Engineer: The target is dihydroorotate dehydrogenase from Bacillaceae, possibly a single domain of it: MSSLMIVGADRLGGILDKLSSVGFDDVYHVNGRKGKMVNMEIPEKVSCILVLTDYVNHNLSTVIKKRAKSQSIPIYFAKRSWCSIYTVLKGVSA

The starting nanobody, numbered sequentially, is: DVQLVESGGGLVQPGGSLRLSCAASESHVIILVMAWYRQGPGEQRELVAVIEYSGSTKYADSVKGRFTISRDNAKNMVYLLMSNLRPEDTAVYYCNRGLRDPWGQGTQVTVSS

Predicted starting complex, target first:
């Protein structure tokens, strides 16, 4: 099961093209701009969460950390660059 | 969960064409890699074509030059245009994201004169 939840940024751009090379089949993207994610739930099929630290609202980051911990879902943090993301995610979906 | 629904199959004569469609139930999930598979009577399911989010494609040798896979990312749709169909293309066609359960019902393609 190789579904990734990405939290942050407005658009993922070329990152989407490259994520299949790390072994993910689909992505749930949560926009990092302001606005509360009132009833945000992490889909049960999500195997891990990636937070884009340079493009995420502090309140949203706090909520997702708390829910990832309560659901025992691995959570990772990276800047919005492929180099940073790959470093964090390599081997995770194996 | 993401549900994939196949449609567009039917009965067609040799040399004919069909266009299959694959729809995903969730509009806010991004499916990175999608593929068409087929299974003939008494056979194993085999890969037909693959398309990545970027539009990059790969095809089984048996269908190269006759089948075209495409996608519309805005509509979360994937298509298979089948041309110059042959009796050996008769099968149930499935779309899937990396051989993952659950599979859809598939759509029957029958090529017969």

Analyst: All structures and outcomes here are a model's predictions, unverified by measurement.

Engineer: The first mutant changes the binder's L to Y at position 32 and R to E at position 97. What happens?

Analyst: L32, in CDR1, lies against the target's L19, S20 and F24 through V27, with a backbone hydrogen bond to D25. R97, in CDR3, forms a salt bridge with target D26. The mutant ranks far worse, with no reliable pose. Glutamate may repel D26, and tyrosine may be too bulky.

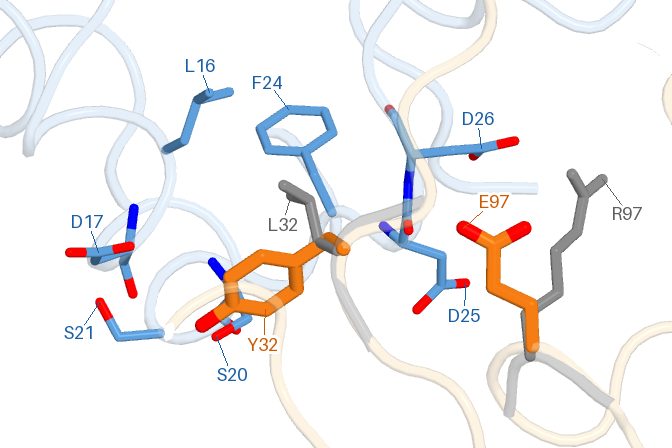
L to Y at position 32 and R to E at position 97, overlaid on the earlier pose near target F24, D25 and D26, with old side chains gray, new ones orange and target residues blue. Here and below, any dashes link polar atoms that lie close in one sampled model; the discussion ignores those that don't recur across predictions.

Engineer: What about I to V at position 31 and Y to N at position 53?

Analyst: I31 grazes target D25 and D26, while Y53, in CDR2, rests on target L16. The modelled interaction gets weaker and the pose is uncertain. Asparagine probably covers that leucine poorly.

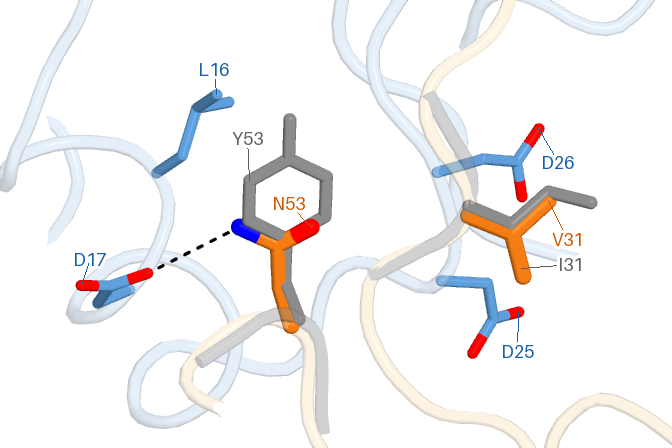
I to V at position 31 and Y to N at position 53, near target L16, D17, D25 and D26.

Engineer: And I to R at position 30 with R to N at position 97?

Analyst: I30 touches target L16 and hydrogen-bonds to target V27 through the backbone; R97 pairs with D26. This ranks far worse, without a dependable pose. It plausibly puts charge on a hydrophobic patch while removing a useful charge elsewhere.

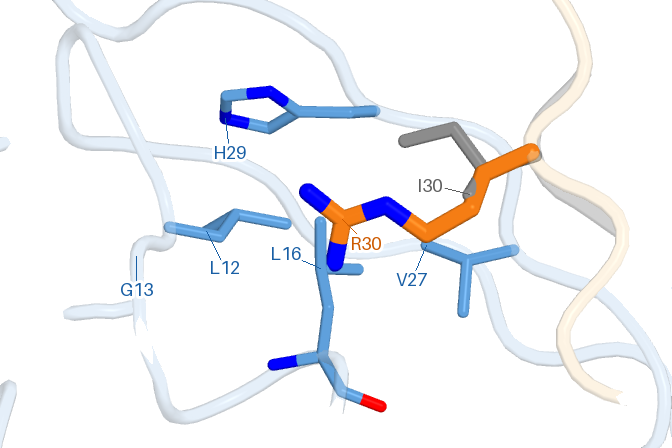
I to R at position 30, overlaid on the earlier pose near target L16 and V27.

Engineer: Next come V to L at position 29, V to Y at position 33, Y to R at position 53 and S to G at position 54.

Analyst: On the target, V29 contacts D26 and Y28, V33 brushes S20 and D25, Y53 meets L16, and S54 meets D17. The mutant ranks worse. With several edits and no trustworthy pose, the cause is unclear.

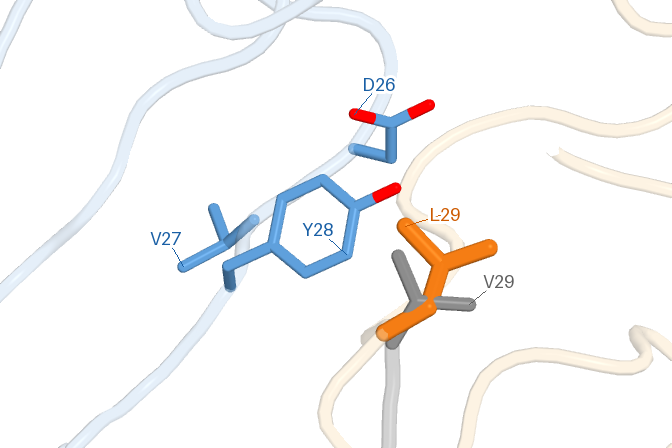
V to L at position 29, beside target D26, V27 and Y28.

Engineer: How about H to W at position 28 and V to L at position 33?

Analyst: Both are peripheral: H28 skims target V27, Y28 and H29, and V33 skims S20 and D25. The modelled interaction weakens, leaving the placement doubtful. Larger side chains may crowd these edges.

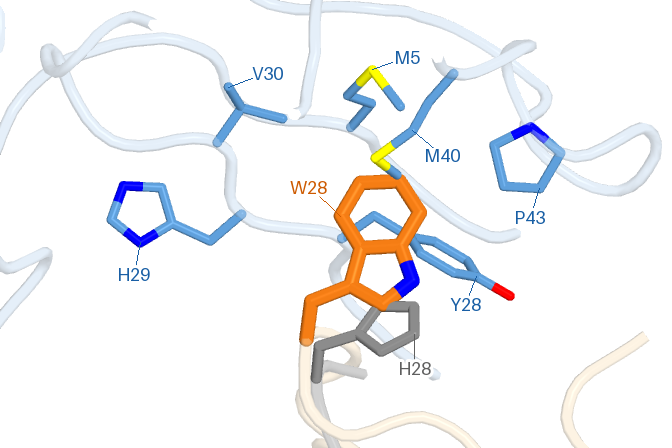
H to W at position 28, near target Y28 and H29.

Engineer: Suppose we combine I to N at position 31, E to R at position 52, Y to F at position 53 and R to F at position 97.

Analyst: I31 lightly touches target D25 and D26, E52 grazes S20, Y53 covers L16, and R97 bridges to D26. The ranking is far worse, and no convincing pose emerges. Phenylalanine cannot make that salt bridge, though the other edits may contribute.

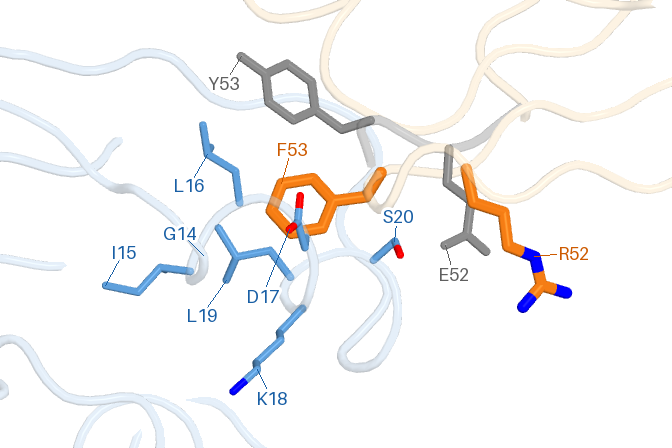
E to R at position 52 and Y to F at position 53, overlaid on the earlier pose near target L16, D17 and S20.

Engineer: What of V to Y at position 33 and R to Y at position 97?

Analyst: V33 sits at the fringe of target S20 and D25, and R97 pairs with D26. The modelled interaction gets much weaker, with an unresolved pose. An uncharged ring is probably a poor substitute for arginine beside aspartate.

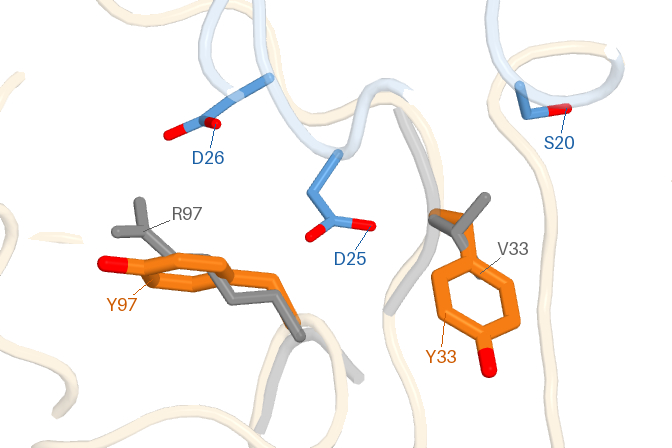
V to Y at position 33 and R to Y at position 97, overlaid on the earlier pose near target S20, D25 and D26.

Engineer: And L to S at position 32 with R to Y at position 100?

Analyst: L32 spans target L19, S20 and F24 through V27; R100 forms a salt bridge with target D25. This mutant ranks far worse and has no credible pose. Losing hydrophobic bulk, the charge pair or both could explain it.

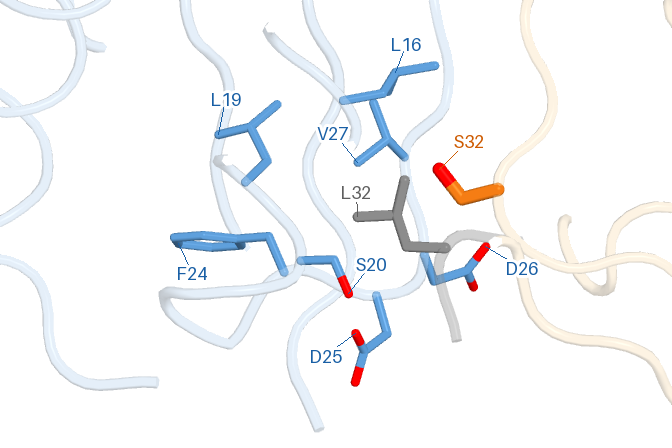
L to S at position 32, among target L19, S20, F24 and V27.

Engineer: Now take V to K at position 33 and D to Y at position 101.

Analyst: V33 only brushes target S20 and D25, and D101 has no steady contact. The modelled interaction gets stronger, making this the current lead. Y101 lies against target D25 and hydrogen-bonds to it, while K33 grazes it. Removing negative charge and adding positive charge likely suits this acidic loop.

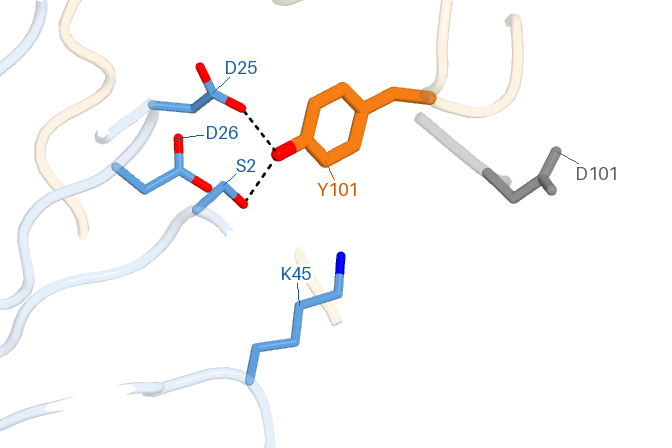
D to Y at position 101, near target D25 and D26.

Engineer: On that lead, what about V to I at position 29, S to V at position 54, R to T at position 97 and Y to W at position 101?

Analyst: V29 touches target D26 and Y28, S54 touches D17, and Y101 bonds to D25. R97 bridges to D26, despite the like-charged target K45 nearby. The result ranks far worse, with no reliable placement. The missing arginine is again one suspect.

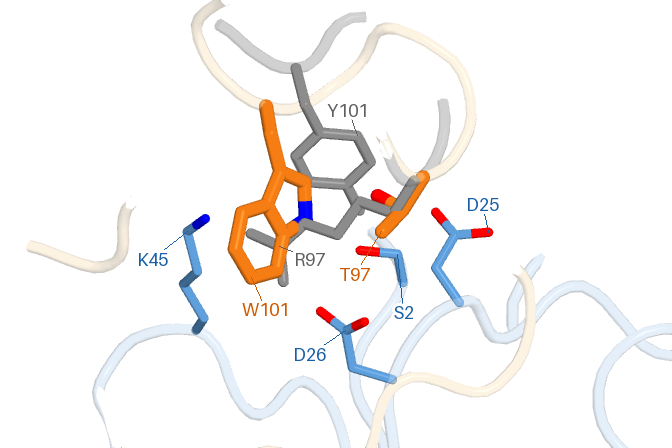
R to T at position 97 and Y to W at position 101, overlaid on the earlier pose near target D25, D26 and K45.

Engineer: How about E to D at position 26, I to T at position 31, L to I at position 32 and Y to F at position 101?

Analyst: Binder E26 grazes target Y28, and I31 grazes D25 and D26. L32 occupies the patch around F24, and Y101 bonds to D25. The modelled interaction becomes far weaker and the pose uncertain. Phenylalanine lacks tyrosine's hydroxyl, and isoleucine's branching near the backbone may fit poorly.

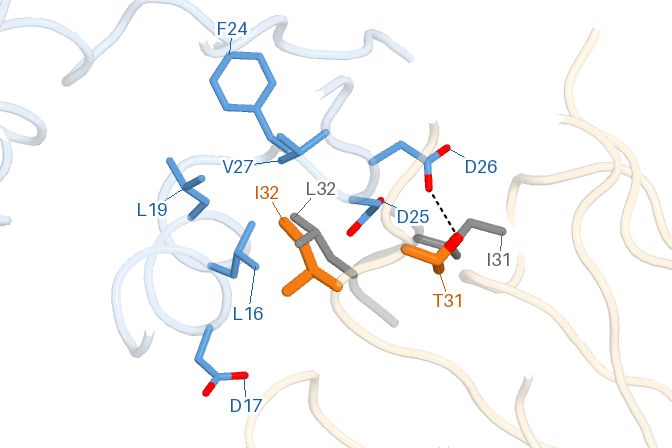
I to T at position 31 and L to I at position 32, near target L19, F24, D25 and V27.

Engineer: And L to N at position 32 with M to I at position 34?

Analyst: L32 contacts target L19, S20, F24, D25 and V27; M34 makes no lasting contact. This ranks far worse, lacking a dependable pose. A polar amide probably suits that largely hydrophobic patch badly.

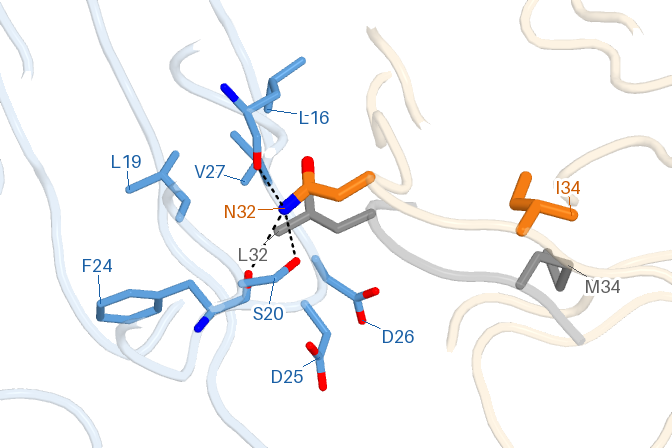
L to N at position 32 and M to I at position 34, with target L19, F24 and V27.

Engineer: What follows from E to Y at position 26 and Y to I at position 101?

Analyst: E26 skims target Y28, and Y101 hydrogen-bonds to target D25. The modelled interaction gets weaker. Neither replacement keeps steady contact with the target, which may account for the decline.

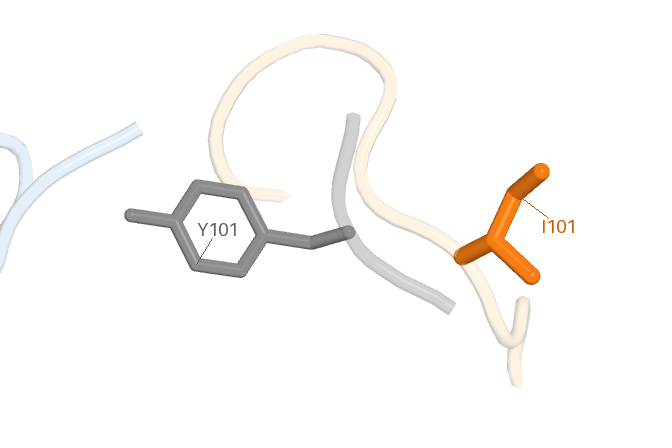
Y to I at position 101, with the old binder overlaid on the new pose and no target residue close enough to draw.

Engineer: Then there is E to L at position 52 with T to A at position 57.

Analyst: Neither CDR2 residue touches the target consistently. The mutant ranks better and becomes the current lead. L52 settles against target D17, binder Y53 gains a backbone hydrogen bond to D17, and A57 stays clear. Removing a glutamate near that aspartate may let the loop approach, though neither edit appears alone.

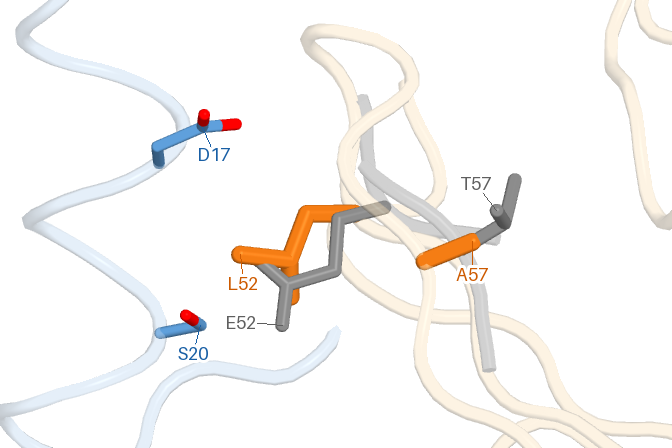
E to L at position 52 and T to A at position 57, with target D17 and S20.

Engineer: What about H to S at position 28, L to P at position 32, S to P at position 56 and Y to P at position 101?

Analyst: H28 rests on target Y28. L32 reaches L16, L19, S20, F24, D25 and V27, bonding to D25's backbone. S56 has no steady contact, and Y101 touches M1 and bonds to D25. The modelled interaction gets stronger, and all these edits join the current lead.

P32 keeps only V27, S28 grazes V27 and Y28, P56 grazes D17, and P101 loses contact. Binder R97 now also lies against M1 and D25. With so much lost, contacts explain the gain poorly; the prolines may stiffen the loops into a suitable shape.

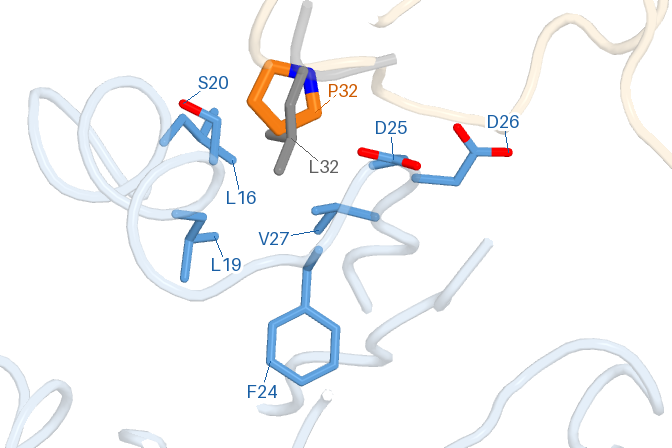
L to P at position 32, among target L16, L19, F24, D25 and V27.

Engineer: From there, how do V to Y at position 29 and P to I at position 32 fare?

Analyst: V29 contacts target D26 and Y28, and P32 contacts V27. They rank far worse. Y29 spreads onto S3, V27 and K45, while I32 adds D17, L19 and a backbone bond to D25. However, binder E26 loses a hydrogen bond to Y28, and R97 leaves D25. The added bulk may displace more useful contacts.

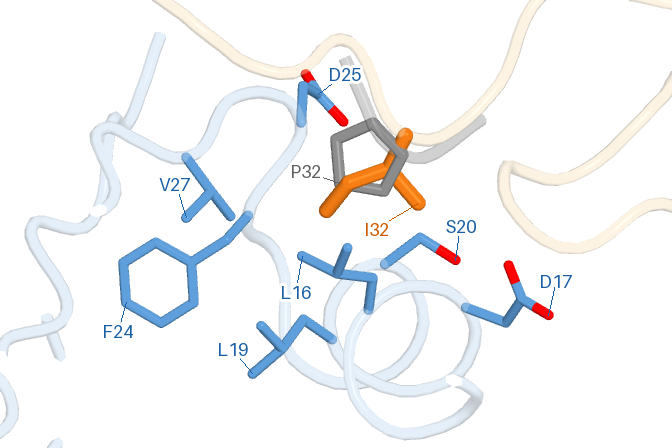
P to I at position 32, near target D17, L19, D25 and V27.

Engineer: And S to H at position 28, P to L at position 32, K to V at position 33 and L to I at position 52?

Analyst: S28 brushes target V27 and Y28, P32 meets V27, K33 grazes S20, and L52 rests on D17. The modelled interaction is much weaker. L32 recovers its broad contacts, but H28, V33 and I52 touch only lightly. Binder E26 loses its salt bridge with target K45, and R97 shifts from D25 toward D26 and K45. That less favorable charge arrangement may outweigh the packing.

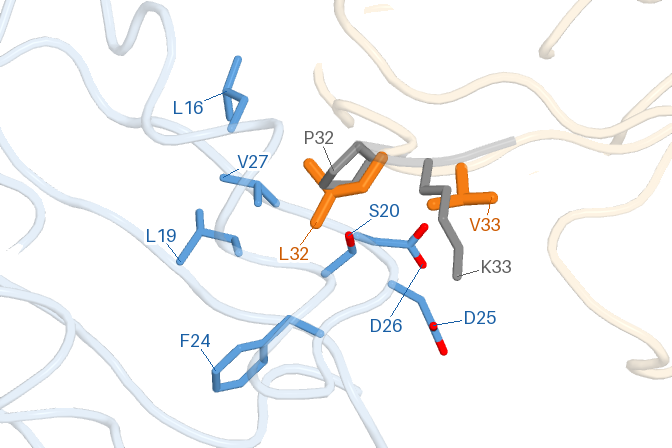
P to L at position 32 and K to V at position 33, near target L19, S20, F24 and D25.

Engineer: What about V to A at position 29 and R to L at position 97?

Analyst: V29 touches target D26 and Y28; R97 lies along M1 and D25 and bridges to D26. This ranks far worse, with no trustworthy pose. Alanine offers less packing and leucine no charge, so either could matter.

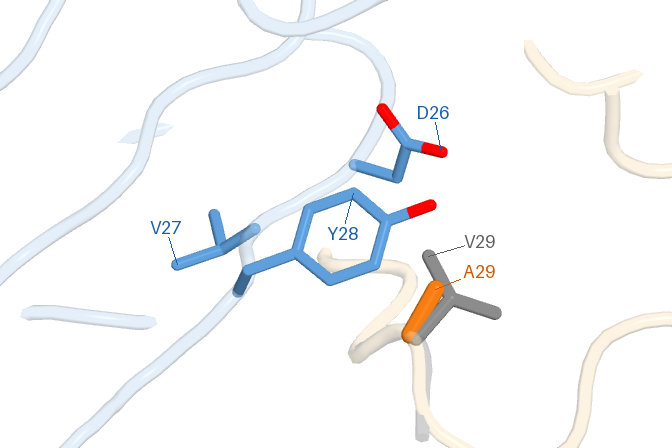
V to A at position 29, beside target D26, V27 and Y28.

Engineer: And Y to M at position 53 with R to S at position 97?

Analyst: Y53 covers target L16 and bonds to D17 through the backbone, while R97 contacts M1, D25 and D26. The modelled interaction weakens greatly, and the pose is unreliable. Serine probably cannot replace arginine's reach or charge.

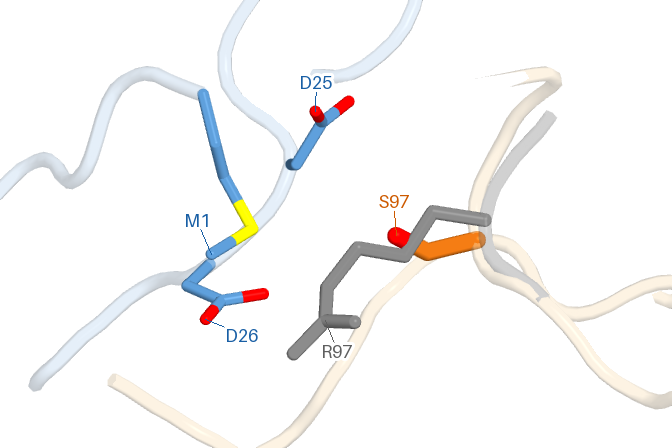
R to S at position 97, overlaid on the earlier pose near target M1, D25 and D26.

Engineer: Which design comes out best overall?

Analyst: The current lead, carrying S28, P32, K33, L52, P56, A57 and P101, ranks far better than the start and has a confidently predicted interface: DVQLVESGGGLVQPGGSLRLSCAASESSVIIPKMAWYRQGPGEQRELVAVILYSGPAKYADSVKGRFTISRDNAKNMVYLLMSNLRPEDTAVYYCNRGLRPPWGQGTQVTVSS

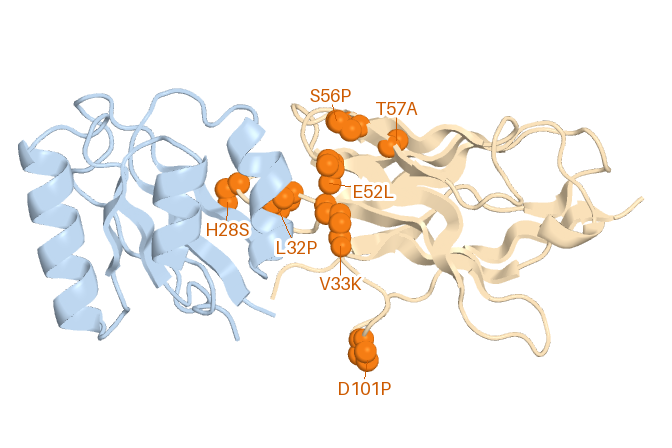
The final complex, with the target pale blue, the binder pale orange and side chains that differ from the start as orange spheres.

Engineer: So what does this target want from a binder?

Analyst: The predictions favor binder R97 and R100 facing the target's acidic D26 and D25, and binder E26 pairing with target K45 and Y28. They favor compact V29 against target Y28, hydrophobic I30 and Y53 on L16, and I30's backbone bond to V27. At target D17, they favor uncharged L52 with hydrogen bonds from Y53 and S54. Position 32 appears to suit leucine or, alongside its companion edits, proline.

They disfavor replacing R97: every such mutant ranks far worse, although each carries other edits. Polar residues at position 32, a bulky ring at 29 and extra acids near the target's aspartates also look unfavorable. Added contact appears not to pay when it disturbs the charge pairs and hydrogen bonds.